The starting design is an antibody Fv, a paired heavy-chain and light-chain variable domain, set against a phage tail protein. In this document, every structure and every effect on binding is inferred by computation, not observed. Residues are numbered sequentially along each chain shown, not by an antibody convention.

Target sequence: MAETFNNASVKLTTTSATDIYQAPTGNAADRAIVLSCLVANVDGTNNADITITVTDGSNNVLSTLASTITVPADASLEVIANKLILKQSQKVRATASAANDLEVTLSALEITV

Starting design: VH: QVQLVQSGAEVKKPGSSVKVSCKASGYTFTRYPMHWVRQAPGQGLEWMGWIYLLFDVEQYNEKFKGRVTITADKSTSTAYMELSSLRSEDTAVYYCARISRYDSYWGQGTTVTVSS VL: DIQMTQSPSSLSASVGDRVTITCKASQNIDDYLAWYQQKPGKAPKSLISSATTLQSGVPSRFSGSGSGTDFTLTISSLQPEDFATYFCQQLYGKTVTFGQGTKVEIK

Here is the predicted structure of the unmutated complex.
């Protein structure tokens, strides 16, 4: 068994759904524990909305963690209130209401067997 | 030293159930999946399923779903596999195994004979 | 499910021969492949994990190669104790699957 800390940092440059993080794709017993998912609005003027989803490896939505939640200018939002477990190949994806306003930083512990 | 010690051989009638045990020692039992694999006489290996106590999940081979139940007892570090509605083609050696991408450890096998 | 196809199904070889057994996966499994040796009446013994990693206590005449879909087990100089059946096994998919086996007979 291996335990690996990992992170992903993504600037949302479009309004399309964007891959933030994918759990290990190998063994079906592999898991990722998402420890945090911070969304920061780096635009000093405009608010922007964020949608955060959990998908399978083929981008089919399994659940929505945040749906069009406003992140005020210069503010940040933690999307994960508690730890989130991702199964093999599952993803966290993000959709911004406006390009170039939002940045997403995600931290995870990967458990591989 | 990782050890997997299985329960003894069983002779069963068609239609009955069998429950095989696998006692693990030498590692943290809950942190690895425990697999069950069987081998009919003269045949290859057939995966039945696994249990992973760290995340409280199981996965089964669809062929056996509905007839197989895999459970475990954390306090005794023992995994169990129960197969119901036995048929003569269920005659096989049943193994528990700790399988990972890095290594594997196998029990000695439990022979289950289903007499017609 | 991911299908694992071994070839050949059996072979005969002399002591000292180089033996090659192949395993093909029905889809990409990266390096999530193990090789096992099994003798009659015994549990499988792990030889190779992660496609290429030799297990502790396994003689260096055994080696594994490949990634993705095509994998090979090689015995560089066959010994009398290598009479056995060899299996590949994938640990990538939702289920675990084994190759059908290759019986190695020594002549």
């Amino acid at each position: 068994m291996a335990e690996t800390f990992n992170n992903a940092s993504v600037k949302l440059t479009t309004t399309s759904a964007t891959d933030i993080y994918q759990a290990p794709t190998g063994n079906a017993a592999d898991r990722a524990i998402v420890l945090s998912c911070l969304v920061a609005n780096v635009d000093g003027t405009n608010n922007a909305d964020i949608t955060i989803t959990v998908t399978d490896g083929s981008n089919n939505v399994l659940s929505t963690l945040a749906s069009t939640i406003t992140v005020p200018a210069d503010a940040s939002l933690e999307v994960i209130a508690n730890k989130l477990i991702l199964k093999q190949s599952q993803k966290v994806r993000a959709t911004a209401s406006a390009a170039n306003d939002l940045e997403v930083t995600l931290s995870a512990l990967e458990i591989t067997v | 030293q990782v050890q997997l010690v299985q329960s003894g051989a069983e002779v069963k009638k068609p239609g009955s159930s069998v429950k095989v045990s696998c006692k693990a020692s030498g590692y943290t039992f809950t942190r690895y999946p425990m697999h069950w694999v069987r081998q009919a006489p003269g045949q290859g290996l057939e995966w039945m399923g696994w249990i992973y106590l760290l995340f409280d999940v199981e996965q089964y081979n669809e062929k056996f779903k509905g007839r197989v139940t895999i459970t475990a007892d954390k306090s005794t570090s023992t995994a169990y596999m129960e197969l119901s509605s036995l048929r003569s083609e269920d005659t096989a050696v049943y193994y528990c195994a700790r399988i990972s991408r890095y290594d594997s450890y196998w029990g000695q096998g439990t022979t289950v004979t289903v007499s017609s | 499910d991911i299908q694992m196809t071994q070839s050949p199904s059996s072979l005969s070889a002399s002591v000292g021969d180089r033996v090659t057994i192949t395993c093909k996966a029905s889809q990409n499994i990266d390096d999530y492949l193990a090789w096992y040796q099994q003798k009659p009446g015994k549990a499988p013994k792990s030889l190779i994990s992660s496609a290429t990693t030799l297990q502790s206590g396994v003689p260096s005449r055994f080696s594994g190669s490949g990634s993705g879909t095509d994998f090979t087990l090689t015995i560089s100089s066959l010994q009398p104790e290598d009479f056995a059946t060899y299996f590949c096994q994938q640990l990538y998919g939702k289920t675990v699957t084994f190759g059908q086996g290759t019986k190695v007979e020594i002549k």

The Fv sits where the two ends of the target sequence meet nearby loops and strands. In CDR-H1, heavy-chain Arg31 and Tyr32 lie against target Met1, the arginine also forming a salt bridge with target Glu3, while Pro33 rests on target Val113. In CDR-H2, Trp50 and Tyr52 meet target Ala29, and Phe55 covers target Arg31, Ile33, Ile85 and Ile111. Light-chain Tyr32, Leu91 and Tyr92 line the target loop at Gly26 and Asn27. Each variant is compared with the best design so far, the incumbent.

## Heavy-chain Y52V and F55W

What do heavy-chain Y52V and F55W do to affinity for the target? Predicted affinity falls sharply.

In the incumbent, Tyr52 touches target Ala29 and Phe55 lies on a largely hydrophobic strand surface. The variant cannot be placed with confidence, so its contacts are unknown. Valine has less reach than tyrosine and tryptophan needs more room than phenylalanine, but either change could be responsible.

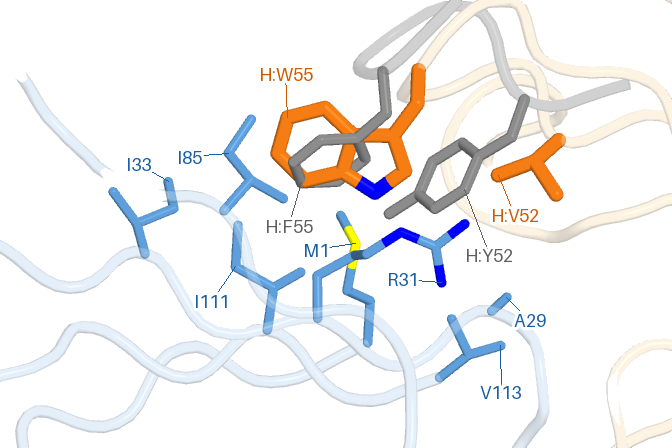
Heavy-chain Y52V and F55W near target Ala29, Arg31, Ile33, Ile85 and Ile111, with old side chains gray, new ones orange and target residues blue. Throughout, dashed lines are the polar contacts of just the one model drawn; the text goes by what most predictions agree on, which may be fewer bonds.

## Heavy-chain R101T

Would you expect heavy-chain R101T to help the binder engage the target? No, it should hinder engagement severely.

Arg101, in CDR-H3, only grazes target Val113, yet with threonine no reliable binding arrangement emerges. That faint contact does not explain the loss, though arginine's length or positive charge may matter.

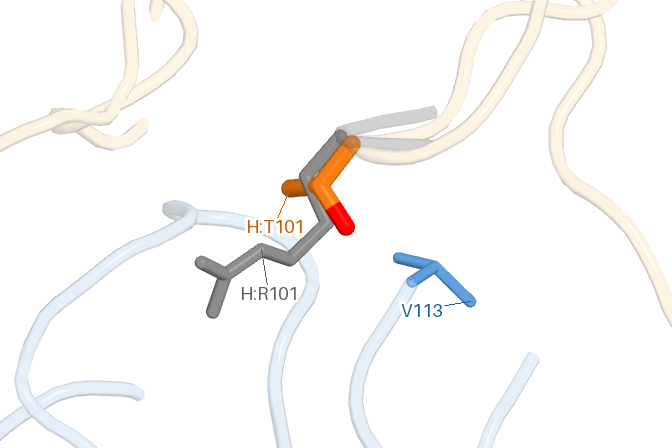
Heavy-chain R101T, laid onto the earlier design's pose, beside target Val113.

## Light-chain Y32R and G93L

Do light-chain Y32R and G93L bring a gain in affinity? No, they reduce predicted affinity.

Tyr32, in CDR-L1, lies against target Gly26 and Asn27, and Gly93, in CDR-L3, brushes target Ala28. The variant's position is uncertain. A charged side chain may suit this loop poorly, or leucine may restrict a backbone that glycine leaves flexible.

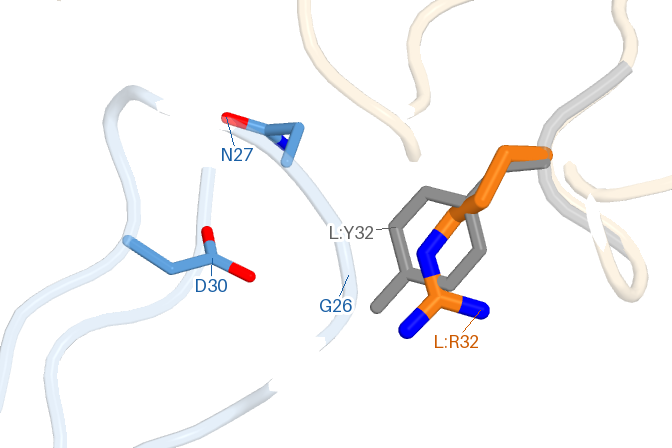
Light-chain Y32R with target Gly26, Asn27 and Asp30.

## Heavy-chain V57L

Would heavy-chain V57L help or hurt the interaction? It is predicted to hurt a great deal.

Val57, in CDR-H2, makes only glancing contact with target Arg31, and the leucine variant finds no convincing placement. Leucine offers nothing to pair with the arginine's charge, but neither does valine, so the contacts leave this result unexplained.

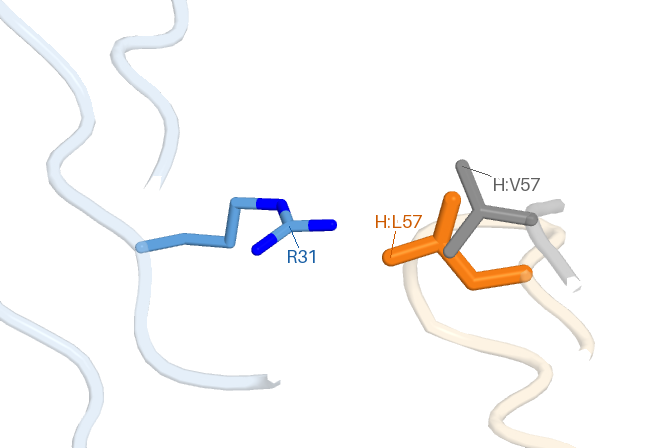
Heavy-chain V57L next to target Arg31.

## Heavy-chain Y102W and light-chain L91I

How does affinity respond to heavy-chain Y102W with light-chain L91I? Computed affinity increases.

Tyr102, in CDR-H3, hardly reaches target Met1, Ala2 and Thr112. Tryptophan settles against all three and adds Val113, its larger ring spanning both ends of the target sequence. Light-chain Ile91 touches target Asn27 as leucine does. Fuller packing by tryptophan is a plausible explanation, although neither change is tested alone. Both are carried forward in the new incumbent.

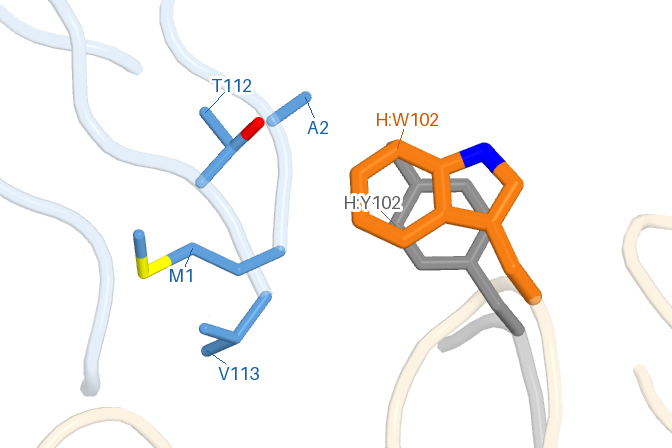
Heavy-chain Y102W with target Met1, Ala2, Thr112 and Val113.

## Heavy-chain S100T and light-chain Y32Q

Should heavy-chain S100T and light-chain Y32Q help the binder engage its target? Yes, the pair is expected to help.

Each position keeps its partner: target Val113 for heavy-chain Thr100 and target Gly26 for light-chain Gln32. The differences lie elsewhere. Heavy-chain Arg101 gains a salt bridge with target Asp30, a hydrogen bond to the Val113 backbone and contact with Thr112, while light-chain Tyr92 leaves target Gly26. One or both changes may let CDR-H3 seat better. This variant becomes the incumbent.

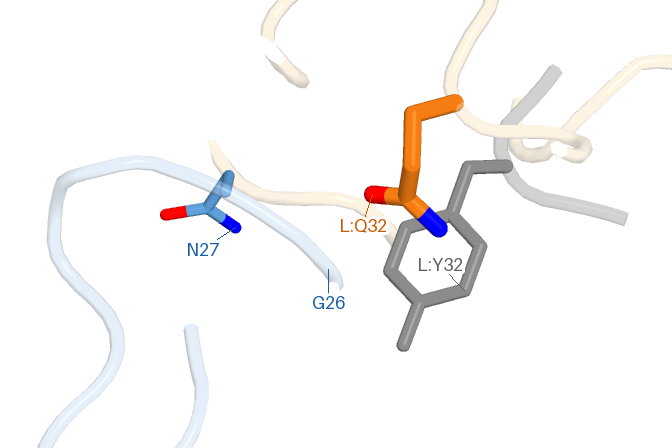
Light-chain Y32Q beside target Gly26 and Asn27.

## Heavy-chain Y32I and light-chain G93L

Is heavy-chain Y32I with light-chain G93L an affinity-raising combination? No, modelled affinity goes down.

Heavy-chain Tyr32 lies against target Met1 and hydrogen-bonds to its backbone. Isoleucine, shorter and nonpolar, loses the bond and most of the contact. Light-chain Leu93 merely skims target Ala28, as glycine does, and Gln88. The weakened hold on Met1 may be the cost, but G93L has now appeared in two poorer variants and could share the blame.

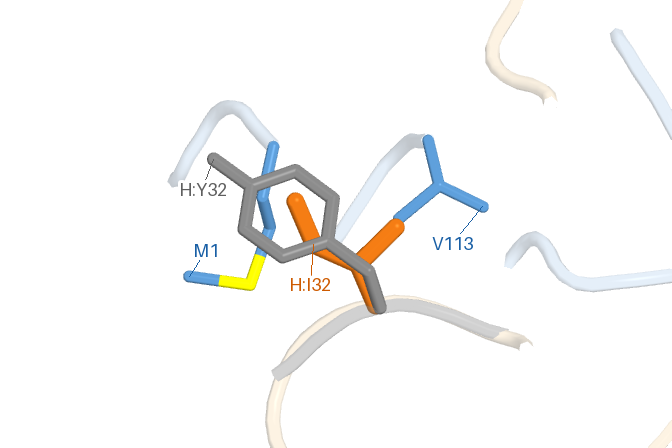
Heavy-chain Y32I with target Met1 and Val113.

## Heavy-chain V57E

Does heavy-chain V57E help or hurt the interaction? It helps, by prediction.

Where valine only brushes target Arg31, glutamate forms a salt bridge with it. Given leucine's result here, complementary charge seems to be what this position rewards. Light-chain Gln32 also gains contact and a hydrogen bond with target Asn27, and light-chain Tyr92 returns to target Gly26, although heavy-chain Arg31 loses its salt bridge with target Glu3. Glu57 joins the incumbent.

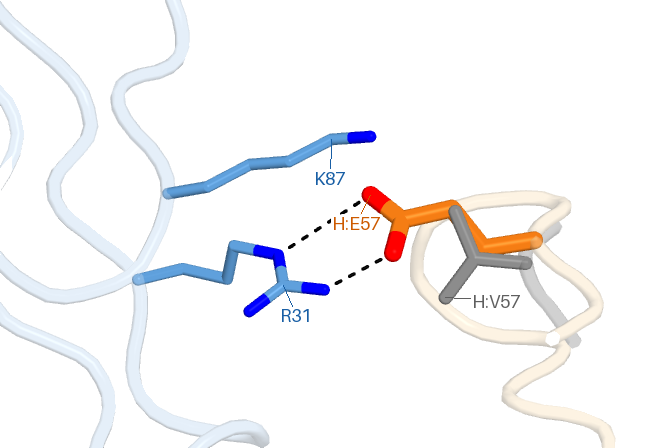
Heavy-chain V57E with target Arg31 and Lys87.

## Heavy-chain F55A

What effect does heavy-chain F55A have on affinity? Predicted affinity drops steeply.

Alanine gives up the ring's contacts with target Ile33, Ile85 and Ile111 and scarcely reaches target Arg31. The light chain also loses hydrogen bonds to target Asn27 and Ala28. Heavy-chain Arg31 regains target Glu3 and heavy-chain Pro33 picks up target Ala29, without making up the difference. This single change suggests that covering the isoleucine patch anchors the interface.

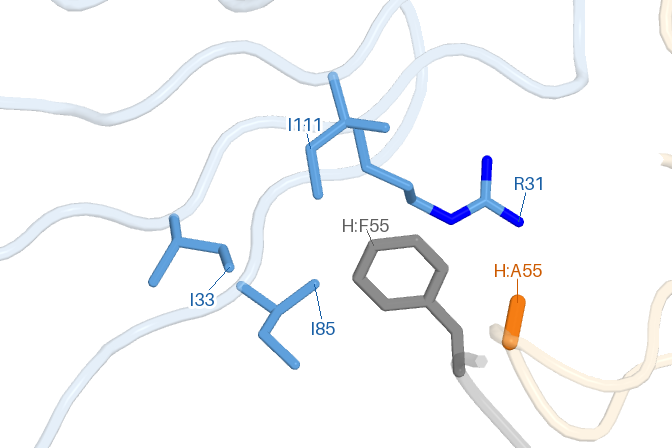
Heavy-chain F55A over target Arg31, Ile33, Ile85 and Ile111.

## Heavy-chain L54A and R101K

Would you expect heavy-chain L54A and R101K to aid engagement? No, predicted engagement seems about the same.

Ala54 loses leucine's contact with target Ile111. Lys101 still touches target Val113 but lacks arginine's hydrogen bond to it and the salt bridge with target Asp30. Heavy-chain Pro33 also leaves Val113. Gains elsewhere may compensate: heavy-chain Tyr52 bonds to the target Ala29 backbone and touches target Arg31, and heavy-chain Glu57 pairs with target Lys87. The incumbent stays, keeping Leu54 and Arg101.

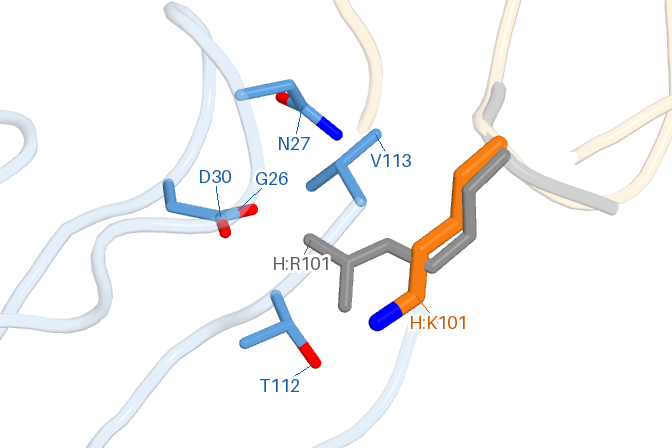
Heavy-chain R101K with target Gly26, Asn27, Asp30, Thr112 and Val113.

## Heavy-chain P33F

Is heavy-chain P33F a gain-of-affinity change? No, it greatly reduces computed affinity.

Pro33 fits against target Val113, whereas the phenylalanine variant has no dependable docking position. The large ring may not fit, or CDR-H1 may rely on proline's rigid backbone.

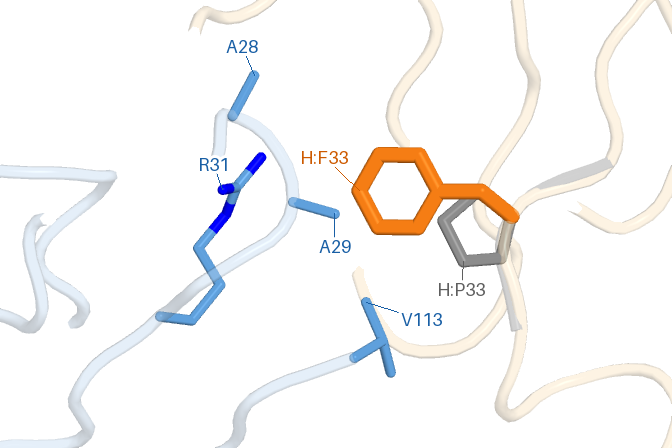
Heavy-chain P33F, laid onto the earlier design's pose, with target Ala28, Ala29, Arg31 and Val113.

## Light-chain Q32L and I91F

Would light-chain Q32L and I91F help or hurt? They are predicted to hurt.

Leu32 still touches target Gly26 and Asn27 but cannot form glutamine's hydrogen bond to Asn27. Phe91 keeps contact with Asn27, yet the backbone bond between Ile91 and target Ala28 disappears. With packing retained and a bond lost at each position, this loop appears to need polar pairing as well as cover.

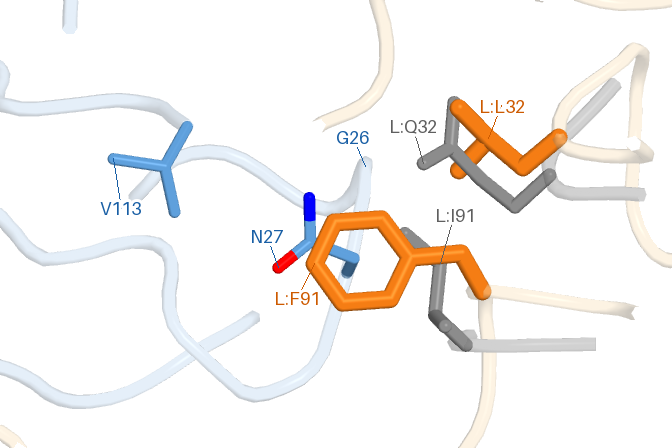
Light-chain Q32L and I91F with target Gly26, Asn27 and Val113.

## Heavy-chain P33R and W102Y

What happens to affinity with heavy-chain P33R and W102Y? Modelled affinity decreases greatly.

The binder adopts a different pose. Pro33 and Trp102 both rest on target Val113 in the incumbent, but Arg33 lands on target Gly26 and Asn27, and Tyr102 moves to target Gly57, Ser58 and Ser89. Since the starting design uses the original site with Tyr102, losing proline is the likelier trigger, though this variant cannot separate the two.

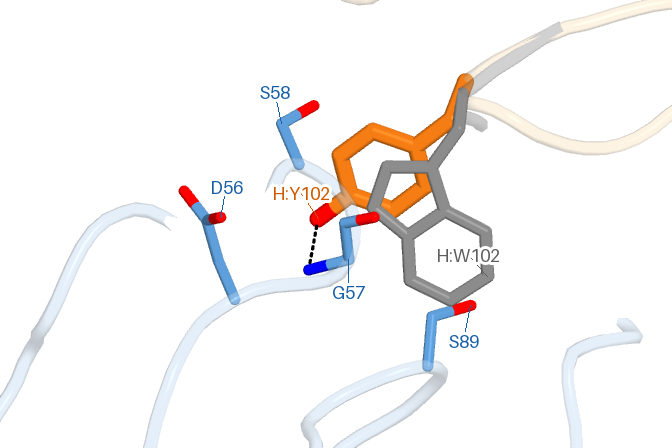
Heavy-chain W102Y in an overlay of the two binders, with target Asp56, Gly57, Ser58 and Ser89.

## Heavy-chain R101Y and light-chain Q32Y

Are heavy-chain R101Y and light-chain Q32Y likely to help engagement? No, they should hinder it considerably.

Heavy-chain Tyr101 loses the salt bridge with target Asp30 and holds target Val113 only through a backbone hydrogen bond. Light-chain Tyr32 keeps the packing on target Gly26 and Asn27 but not glutamine's hydrogen bond, and light-chain Tyr92 loses its bond to target Ala28. Both changes may contribute. Lysine is tolerated at heavy-chain position 101 without the salt bridge, so a long, positive side chain may matter more than that particular bond.

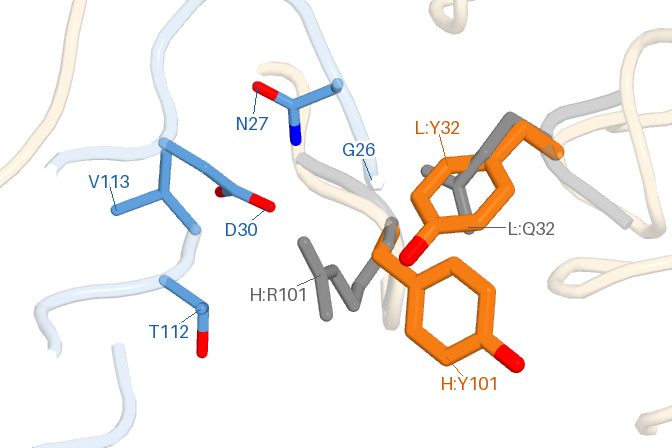
Heavy-chain R101Y and light-chain Q32Y with target Gly26, Asn27, Asp30, Thr112 and Val113.

## Heavy-chain R31M and F55E

Do heavy-chain R31M and F55E improve affinity? No, predicted affinity is much lower.

In the incumbent, heavy-chain Arg31 touches target Met1 and Phe55 covers the isoleucine patch. The variant yields no trustworthy complex. Placing a charged glutamate on hydrophobic side chains is probably costly, even with target Arg31 nearby, but R31M may also contribute.

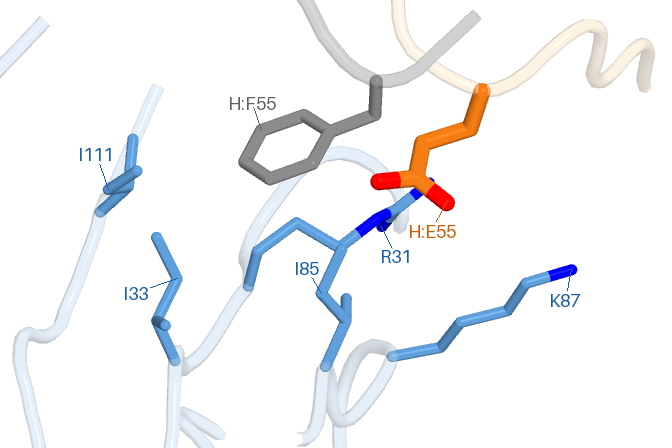
Heavy-chain F55E with target Arg31, Ile33, Ile85, Lys87 and Ile111.

## What the predictions favor

The best design overall is the incumbent carrying heavy-chain V57E, S100T and Y102W and light-chain Y32Q and L91I. It is predicted to bind far better than the start, with a confidently modelled interface.

Final design: VH: QVQLVQSGAEVKKPGSSVKVSCKASGYTFTRYPMHWVRQAPGQGLEWMGWIYLLFDEEQYNEKFKGRVTITADKSTSTAYMELSSLRSEDTAVYYCARITRWDSYWGQGTTVTVSS VL: DIQMTQSPSSLSASVGDRVTITCKASQNIDDQLAWYQQKPGKAPKSLISSATTLQSGVPSRFSGSGSGTDFTLTISSLQPEDFATYFCQQIYGKTVTFGQGTKVEIK

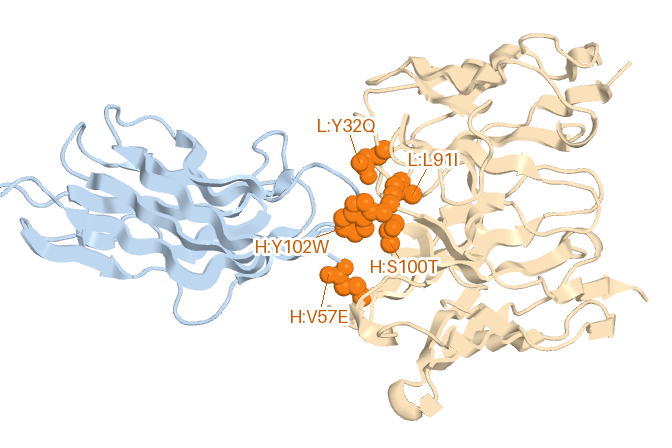
The whole final complex, with the target pale blue, the binder pale orange and side chains that differ from the start as orange spheres.

On the target's strands, the predictions favor phenylalanine at heavy-chain position 55 to cover the isoleucines, with glutamate at 57 to meet the target's Arg31. Around the ends of the target sequence, they favor heavy-chain Tyr32 bonding to Met1, a compact Pro33 against Val113 and the broad ring of Trp102. Heavy-chain position 101 appears to need a long, positive side chain near target Asp30, with Thr100 beside it. Along the target loop from Gly26 to Ala28, light-chain Gln32, Ile91 and Tyr92 supply the favored mix of packing and hydrogen bonds.

The predictions argue against shrinking heavy-chain Phe55, replacing heavy-chain Pro33 with something bulky, putting leucine at heavy-chain 57 or placing threonine or tyrosine at heavy-chain 101. More tentatively, since these changes come only in pairs, they disfavor tryptophan or glutamate at heavy-chain 55, leucine at light-chain 93 and hydrophobic replacements that give up hydrogen bonds to the target's loops.